The target is ribosomal-protein-serine acetyltransferase from Photobacterium.

Target sequence: MKLDFELTTPRLVLRPFKPADLTAFVKAVNQSCECLQPWLEWCDTDFDQQQAYEWIEASRLSWQHDYSYELAIFDRFNDEFVGAVSLSAIVPLFNSANLGYWITHNYHRQGLATEANIAIIQFAFQMLGLTRLEIITHIDNYASQKTALACNAVFECEARNRIFYQNMPINGYVYSLVPQDLY

Starting minibinder sequence: MTVSEYLRDEDAPEAIRERLRRIKNSGNPAKALKEYIREVDRKSRELGLSSRERSRVFRRIFRLAMKELDEDDTRDELRELFDRGNEGDYQQI

Here is the predicted structure of the unmutated complex.
Amino acid sequence: MKLDFELTTPRLVLRPFKPADLTAFVKAVNQSCECLQPWLEWCDTDFDQQQAYEWIEASRLSWQHDYSYELAIFDRFNDEFVGAVSLSAIVPLFNSANLGYWITHNYHRQGLATEANIAIIQFAFQMLGLTRLEIITHIDNYASQKTALACNAVFECEARNRIFYQNMPINGYVYSLVPQDLY
Amino acid sequence: MTVSEYLRDEDAPEAIRERLRRIKNSGNPAKALKEYIREVDRKSRELGLSSRERSRVFRRIFRLAMKELDEDDTRDELRELFDRGNEGDYQQI
């Protein structure tokens, strides 16, 4: 897909990461590390400009080749970096993907994850032609579970060894969305 | 070996590019890349790298492979590199 893609919501702009986002991305990760790291292992105080650069470059290549779609989220009015949403683990044979999301600490509990997710869910079903999205959460990540339910995702199960975390398999909750859930 | 030897060594990207050039010029780039992926996975596990650290290694290889190799010749293996480079980044947990 072309890299000049953009989604607009009432409060947000979502677009592919750009090289110019490097400094804001590193800052946001480092400032949000304490609240994100329990659930996102890559989020730690070691996350530096070299790691962010490599991630952004891989993300842009992946976007161009339709391997995944990572969108940086910005506040529409002040252009602050808010977080990210993603469609990953895309399985073309089954028209399915994983939906991932995170919001920076300063923007929590304002419905922004839900607002961003609704936009990417519509993109996934209506533009990409996907027919299933999965949200996989740690059983103790109540914030992410609440966001999944706010997006009208359906709880399916506690899946055995669904998450590999700190070199160990753990159970995860599976939430799903299908195109009918938009209507 | 340490994380530094795979992730912080200034010469590591050039070593990866050199290996990828040999893969490109082999009689079977898809097979050679698949073998390279298996070798990196085995060595990173033997070194005790975490899932996150292994993903960073595979992400670096993926970036360089997309620049060095023909996607039409190695599509499935490039997709595997990508998937391994993003294992820890895309799970919402």

Every structure and binding outcome here comes from computation rather than experiment.

## Design 1: R52→K + F62→D

With R52→K + F62→D, predicted binding is far looser than for the starting sequence, which remains the current lead. Both positions lie in binder helix 4. Before the change, R52 rests against target E41 and W42 and forms a salt bridge with D44, while F62 covers target A58 and Y67. The variant cannot be placed reliably on the target. Putting a charge on a nonpolar patch is a plausible cause, but this design does not separate the two substitutions.

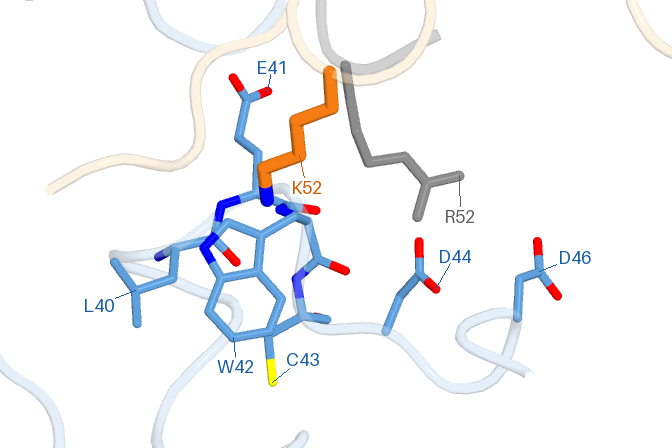
R52→K, with the variant overlaid on the earlier pose, the old side chain in gray, the new one in orange, and target residues including E41, W42 and D44 in blue. Dashes in these pictures mark polar contacts in a single prediction; the text counts only contacts that most of the models share.

## Design 2: I93→F

Should I93→F be adopted, the target is expected to be held about as tightly, so the lead stays. At the end of the binder's C-terminal loop, I93 touches target W39, I163 and Y165, and its backbone hydrogen-bonds to N141. Phenylalanine lies instead against target L36, W102 and H108, pairing backbones with Y101. The tail appears to trade one set of contacts for a comparable one.

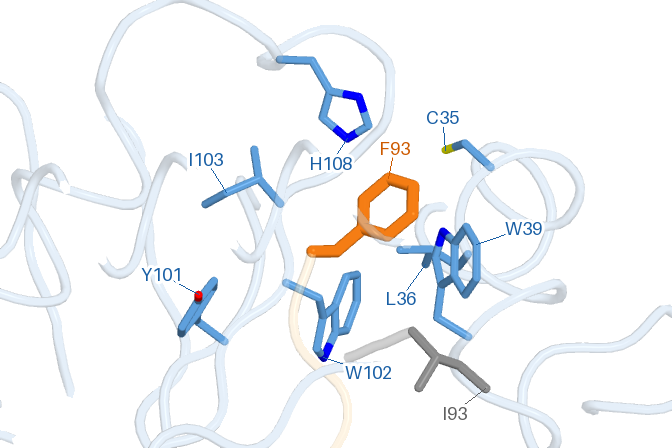
I93→F near target L36, W39, W102 and H108, with the old binder overlaid on the new pose.

## Design 3: Y90→Q + I93→Y

In the Y90→Q + I93→Y variant, modelled recognition of the target roughly equals that of the current lead, and neither substitution is kept. Binder Y90 lies against target E70 and S86, whereas glutamine only grazes N98. The new Y93 contacts target Y101 and A143, with a backbone hydrogen bond to Y101, and binder R56 gains a salt bridge to target E54. These gains may offset the losses.

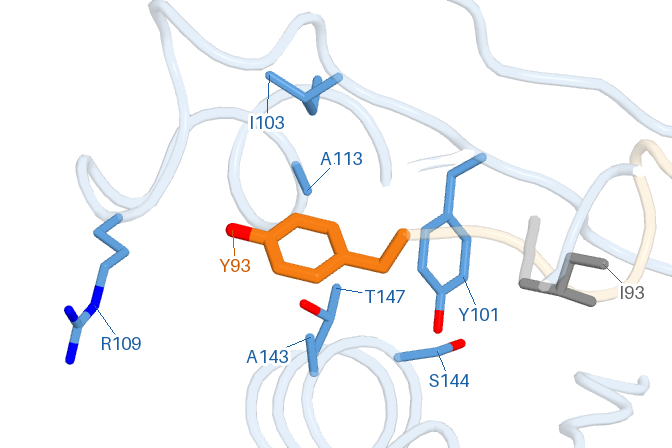
I93→Y near target Y101, A143 and S144, with the old binder overlaid on the new pose.

## Design 4: D89→M

D89→M is predicted to bind far more tightly and becomes the current lead. In the binder's terminal loop, aspartate touches target W42 and hydrogen-bonds to W55. Methionine nestles against both tryptophans and adds a hydrogen bond from its backbone to W42. A flexible, nonpolar side chain probably suits these rings better than a carboxylate, which is costly to strip of water. Elsewhere, binder R52 gains contacts with target D46 and Q51, while binder D9 comes near the like-charged target E54.

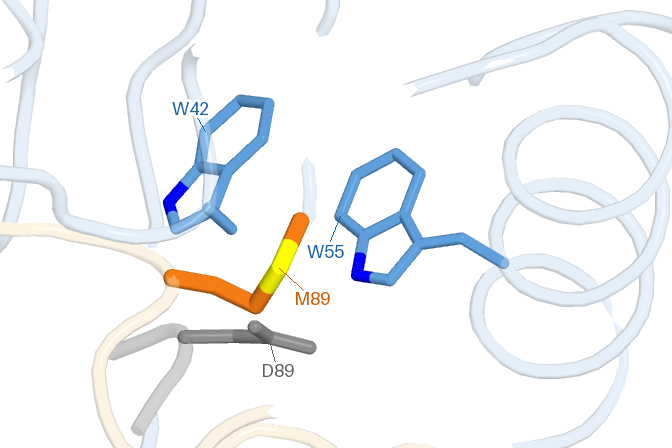
D89→M beside target W42 and W55.

## Design 5: R54→T

With R54→T in place, the predicted hold on the target is weaker, so arginine stays. R54, in binder helix 4, only brushes target N167, and threonine makes no lasting contact. Binder R52 also loses its packing against target W42, although the tail gains contacts. So light a touch at position 54 does not readily explain the decline.

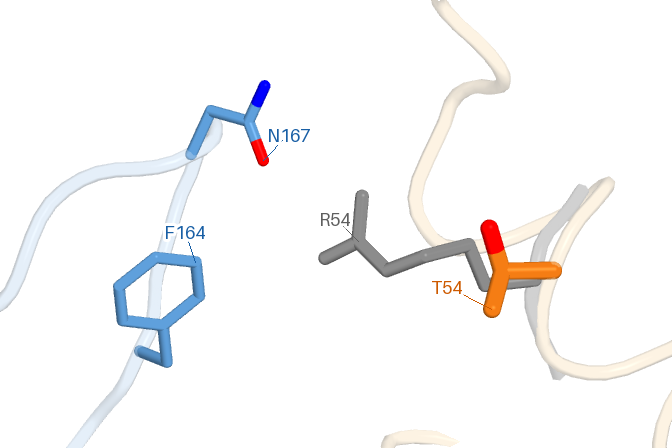
R54→T beside target F164 and N167.

## Design 6: F62→I + R75→H

Computed recognition is poorer for F62→I + R75→H than for the current lead, and the pair is dropped. Binder F62 sits among target A58, L61, S62 and Y67, none of which isoleucine steadily reaches. In helix 5, histidine keeps R75's contact with target Y67 but loses its hydrogen bond to the H65 backbone. Either the missing aromatic packing or the missing bond could contribute.

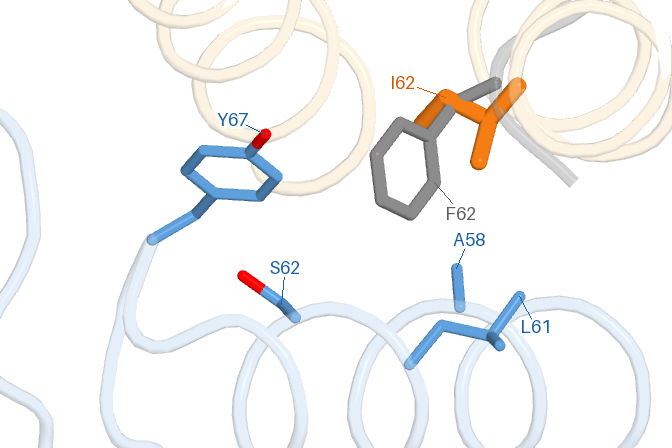
F62→I among target A58, L61, S62 and Y67.

## Design 7: R79→F + Q92→L

R79→F + Q92→L gives a far looser predicted binder, leaving the lead unchanged. R79, in binder helix 5, lies against target Y67 and P92 and hydrogen-bonds to the Y67 backbone. Phenylalanine touches target Y67, A89 and I90, but its ring cannot donate that bond. Binder Q92 has only glancing contacts in the lead, and leucine bonds through its backbone to target N141. Losing the arginine looks the likelier cause, though neither substitution is tested alone.

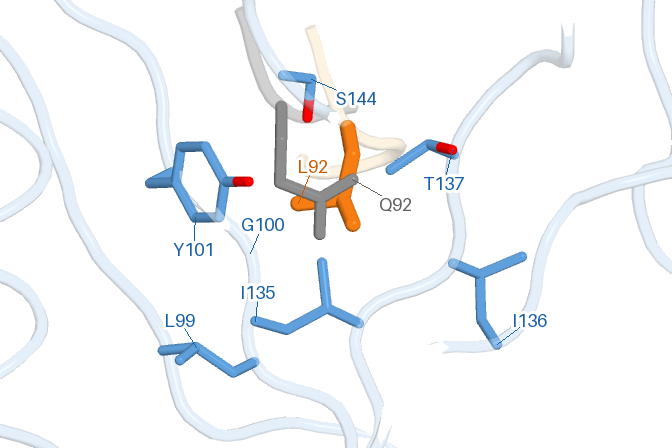
Q92→L near target Y101, I136, T137 and S144.

## Design 8: R59→A + M66→E

Should R59→A + M66→E be adopted, the target is expected to be held far more weakly, so both helix 4 residues stay as they are. Binder R59 stretches across target E54, W55 and A58, contacts that alanine gives up. M66 meets target L61, H65 and Y67; glutamate keeps L61 and hydrogen-bonds to H65 but leaves Y67. The binder also shifts, and its R52 loses packing against target W42 and D46. Reduced nonpolar contact at either substituted position may unsettle the helix.

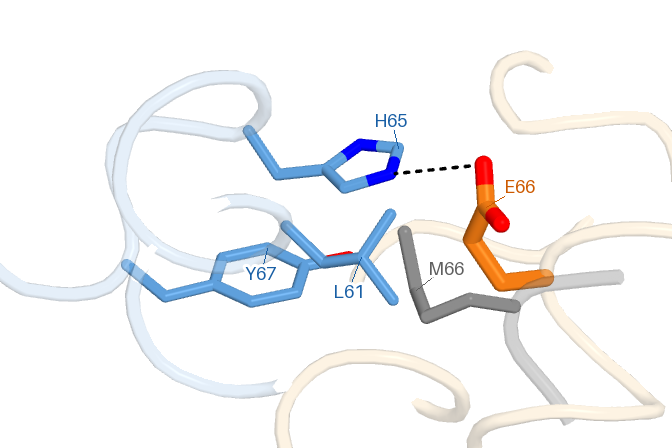
M66→E beside target L61, H65 and Y67.

## Design 9: S51→Q

In the S51→Q variant, predicted recognition is about equal to that of the current lead, which is retained. Serine in binder helix 4 hydrogen-bonds to target N167, whereas glutamine merely skims E41 and F164. Binder I93 meanwhile picks up contacts with target W39 and S144. The serine's bond seems dispensable or easily compensated.

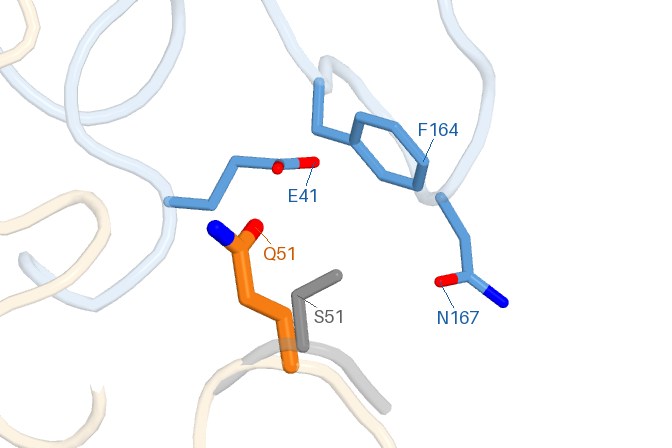
S51→Q near target E41, F164 and N167.

## Design 10: S50→N + I93→V

S50→N + I93→V is computed to bind on par with the current lead and is not carried forward. Binder loop residue S50 scarcely reaches target N167, and asparagine finds no stable partner. I93 rests on target Y101, while the smaller valine only grazes Y101, N141 and S144. Neither side chain appears to bear much of the interface.

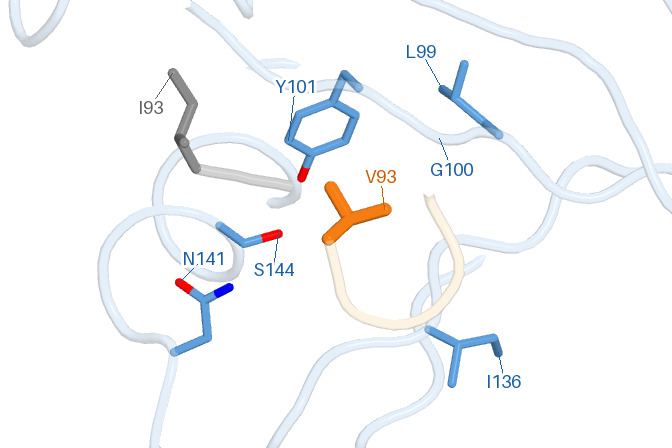
I93→V near target Y101, N141 and S144, with the old binder overlaid on the new pose.

## Design 11: E71→Y + M89→L

Adopting E71→Y + M89→L would greatly weaken the predicted hold on the target, so the lead stands. E71, in binder helix 5, contacts target H65 and Y67 and hydrogen-bonds to the latter, while M89 lies against target W42 and W55. No dependable bound arrangement emerges for the variant, so its contacts are unknown. Tyrosine may be too bulky, or branched leucine may fit the tryptophans less well than methionine.

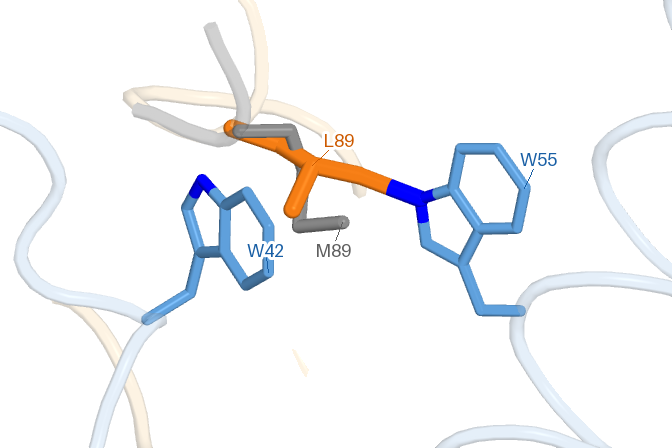
M89→L beside target W42 and W55.

## Design 12: S51→Q + R63→I

Modelled recognition improves with S51→Q + R63→I, which becomes the current lead. In binder helix 4, isoleucine keeps R63's packing against target E54, E57 and A58 while giving up the salt bridges to both glutamates. Binder Q51 now rests on target F164 and bonds through its backbone to N167.

Because S51→Q alone changes little, the gain points to I63, at least alongside Q51. A compact nonpolar side chain may cover this surface at a lower cost in lost flexibility and hydration than arginine.

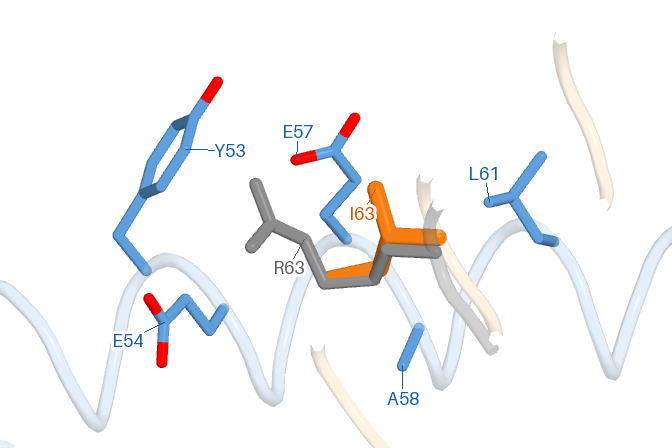
R63→I beside target E54, E57, A58 and L61.

## Design 13: R75→M

R75→M leaves predicted binding level with the current lead and is not kept. Methionine preserves this helix 5 position's contact with target Y67 but loses the hydrogen bond to the H65 backbone. Binder E71 gains a bond to target H65, and binder R79 loses its bond to the Y67 backbone. Packing against the tyrosine may matter more here than any single hydrogen bond.

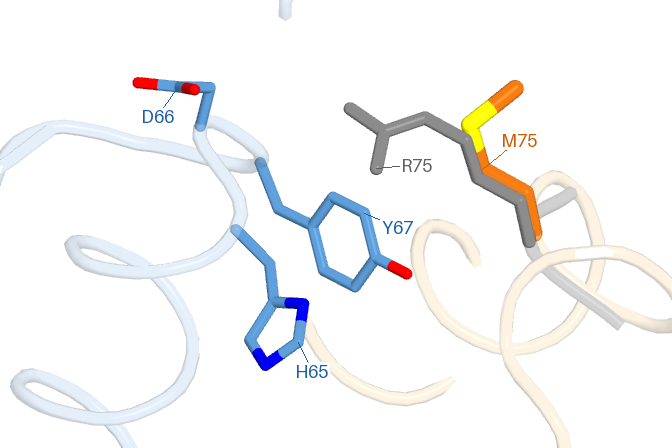
R75→M beside target H65, D66 and Y67.

## Design 14: R59→Y + Q92→M

Should R59→Y + Q92→M be adopted, the expected grip on the target is about the same, so the lead stays. Tyrosine retains R59's contacts with target W55 and A58, gives up E54 and adds a hydrogen bond to W55. In the binder's tail, methionine exchanges Q92's contacts with target G100 and Y101 for W39 and T137. Together with design 8, this suggests that position 59 needs bulk more than charge, though both designs carry a second substitution.

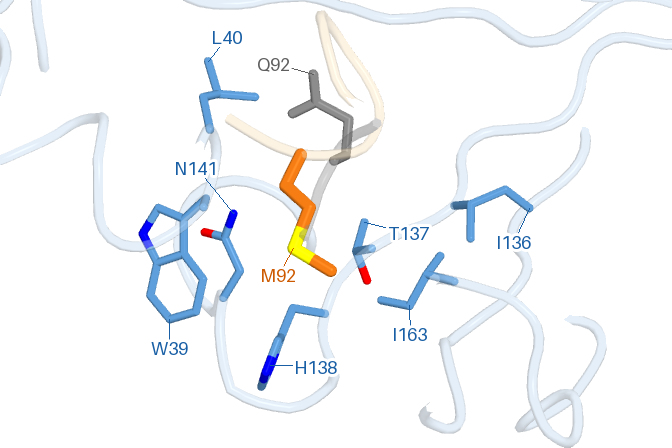
Q92→M near target W39, T137, N141 and I163.

## Design 15: F62→L

In the F62→L variant, predicted recognition is far poorer than in the current lead, and phenylalanine is retained. Its ring spans target A58, L61 and Y67, whereas leucine hardly reaches A58. This single substitution isolates position 62 and agrees with the isoleucine and aspartate designs. Hydrophobicity alone seems insufficient, and the site probably needs the ring's reach and flat face.

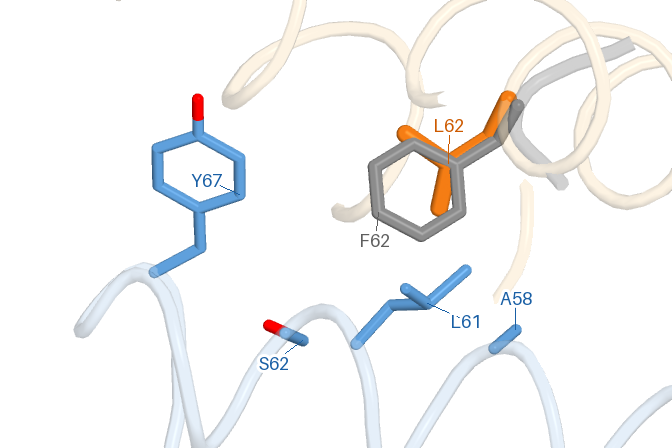
F62→L among target A58, L61, S62 and Y67.

## Design 16: R52→K + F82→S

R52→K + F82→S is predicted to bind more tightly and becomes the current lead. Lysine keeps R52's contact with target W42 and its salt bridge to D44, but drops the hydrogen bond to target Q51. In binder helix 5, F82 lies against target A58, S62, S68 and E70; serine instead hydrogen-bonds to S62 and touches Y67. Binder E71 also gains a bond to target H65.

A small hydroxyl group may suit this largely polar patch, but neither substitution can be credited alone. Lysine's acceptance here does suggest that F62→D is the main problem in design 1.

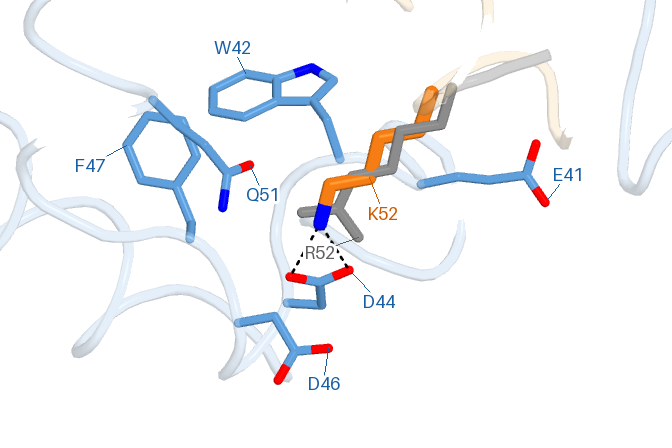
R52→K near target W42, D44 and Q51.

## Design 17: S50→E + D83→E

With S50→E + D83→E, the target is expected to be held about equally tightly, and the lead is unchanged. Binder position 50 loses its faint contact with target N167. In helix 5, D83 skims target Y67 and A89, and glutamate similarly skims A89 and I90. Elsewhere, binder Q92 gains contacts while F62 and R79 lose some. Both substituted positions appear peripheral.

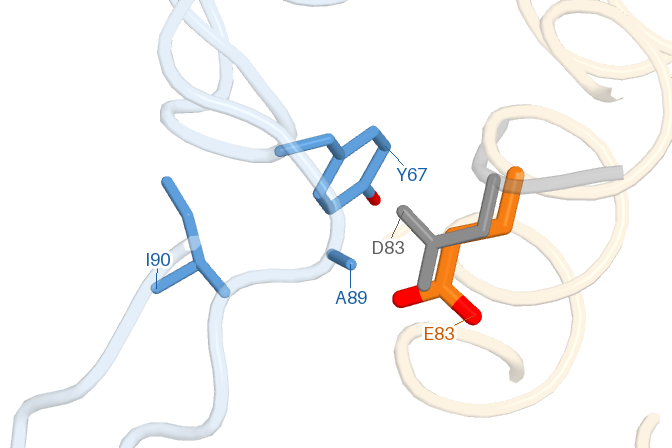
D83→E near target Y67, A89 and I90.

## What the predictions favor

The best overall is design 16, which carries S51→Q + R52→K + R63→I + F82→S + D89→M and is predicted to bind far more tightly than the starting sequence.

Final sequence: MTVSEYLRDEDAPEAIRERLRRIKNSGNPAKALKEYIREVDRKSRELGLSQKERSRVFRRIFILAMKELDEDDTRDELRELSDRGNEGMYQQI

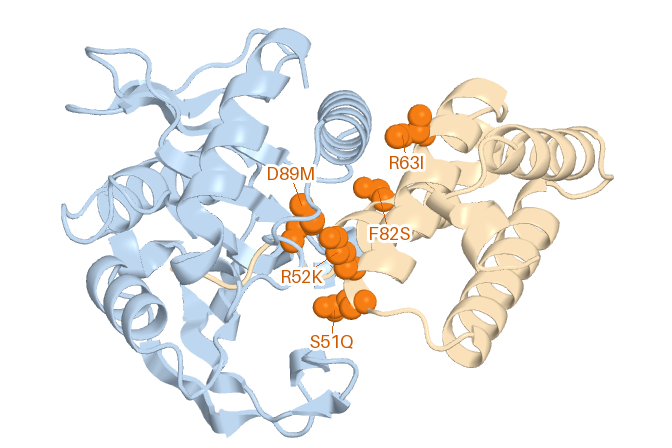
The whole final complex, with the target in pale blue, the binder in pale orange and the side chains that differ from the start as orange spheres.

The predictions most clearly favor an aromatic ring at binder position 62, against target A58, L61, S62 and Y67, and a flexible nonpolar methionine at 89, against target W42 and W55. Along helix 4, they also favor isoleucine at 63 and, on evidence from paired substitutions, a large side chain at 59 and methionine at 66. Positive charges border this packing: binder K52 pairs with target D44, R56 and R60 with target E54, and K67 with target E57. Arginine is preferred to threonine at 54, where it hydrogen-bonds to target N167 in the final model.

In helix 5, binder E71, R75, L78, R79 and S82 surround target Y67, combining packing with hydrogen bonds. Serine at 82 is favored together with lysine at 52. Positions 50, 75, 83 and 93 tolerate the alternatives in the designs that come out level, and so seem to offer more freedom.

The predictions argue against aliphatic or charged residues at 62 and aspartate at 89. They also disfavor R59→A + M66→E, R79→F + Q92→L and E71→Y + M89→L, without establishing which member of each pair is responsible.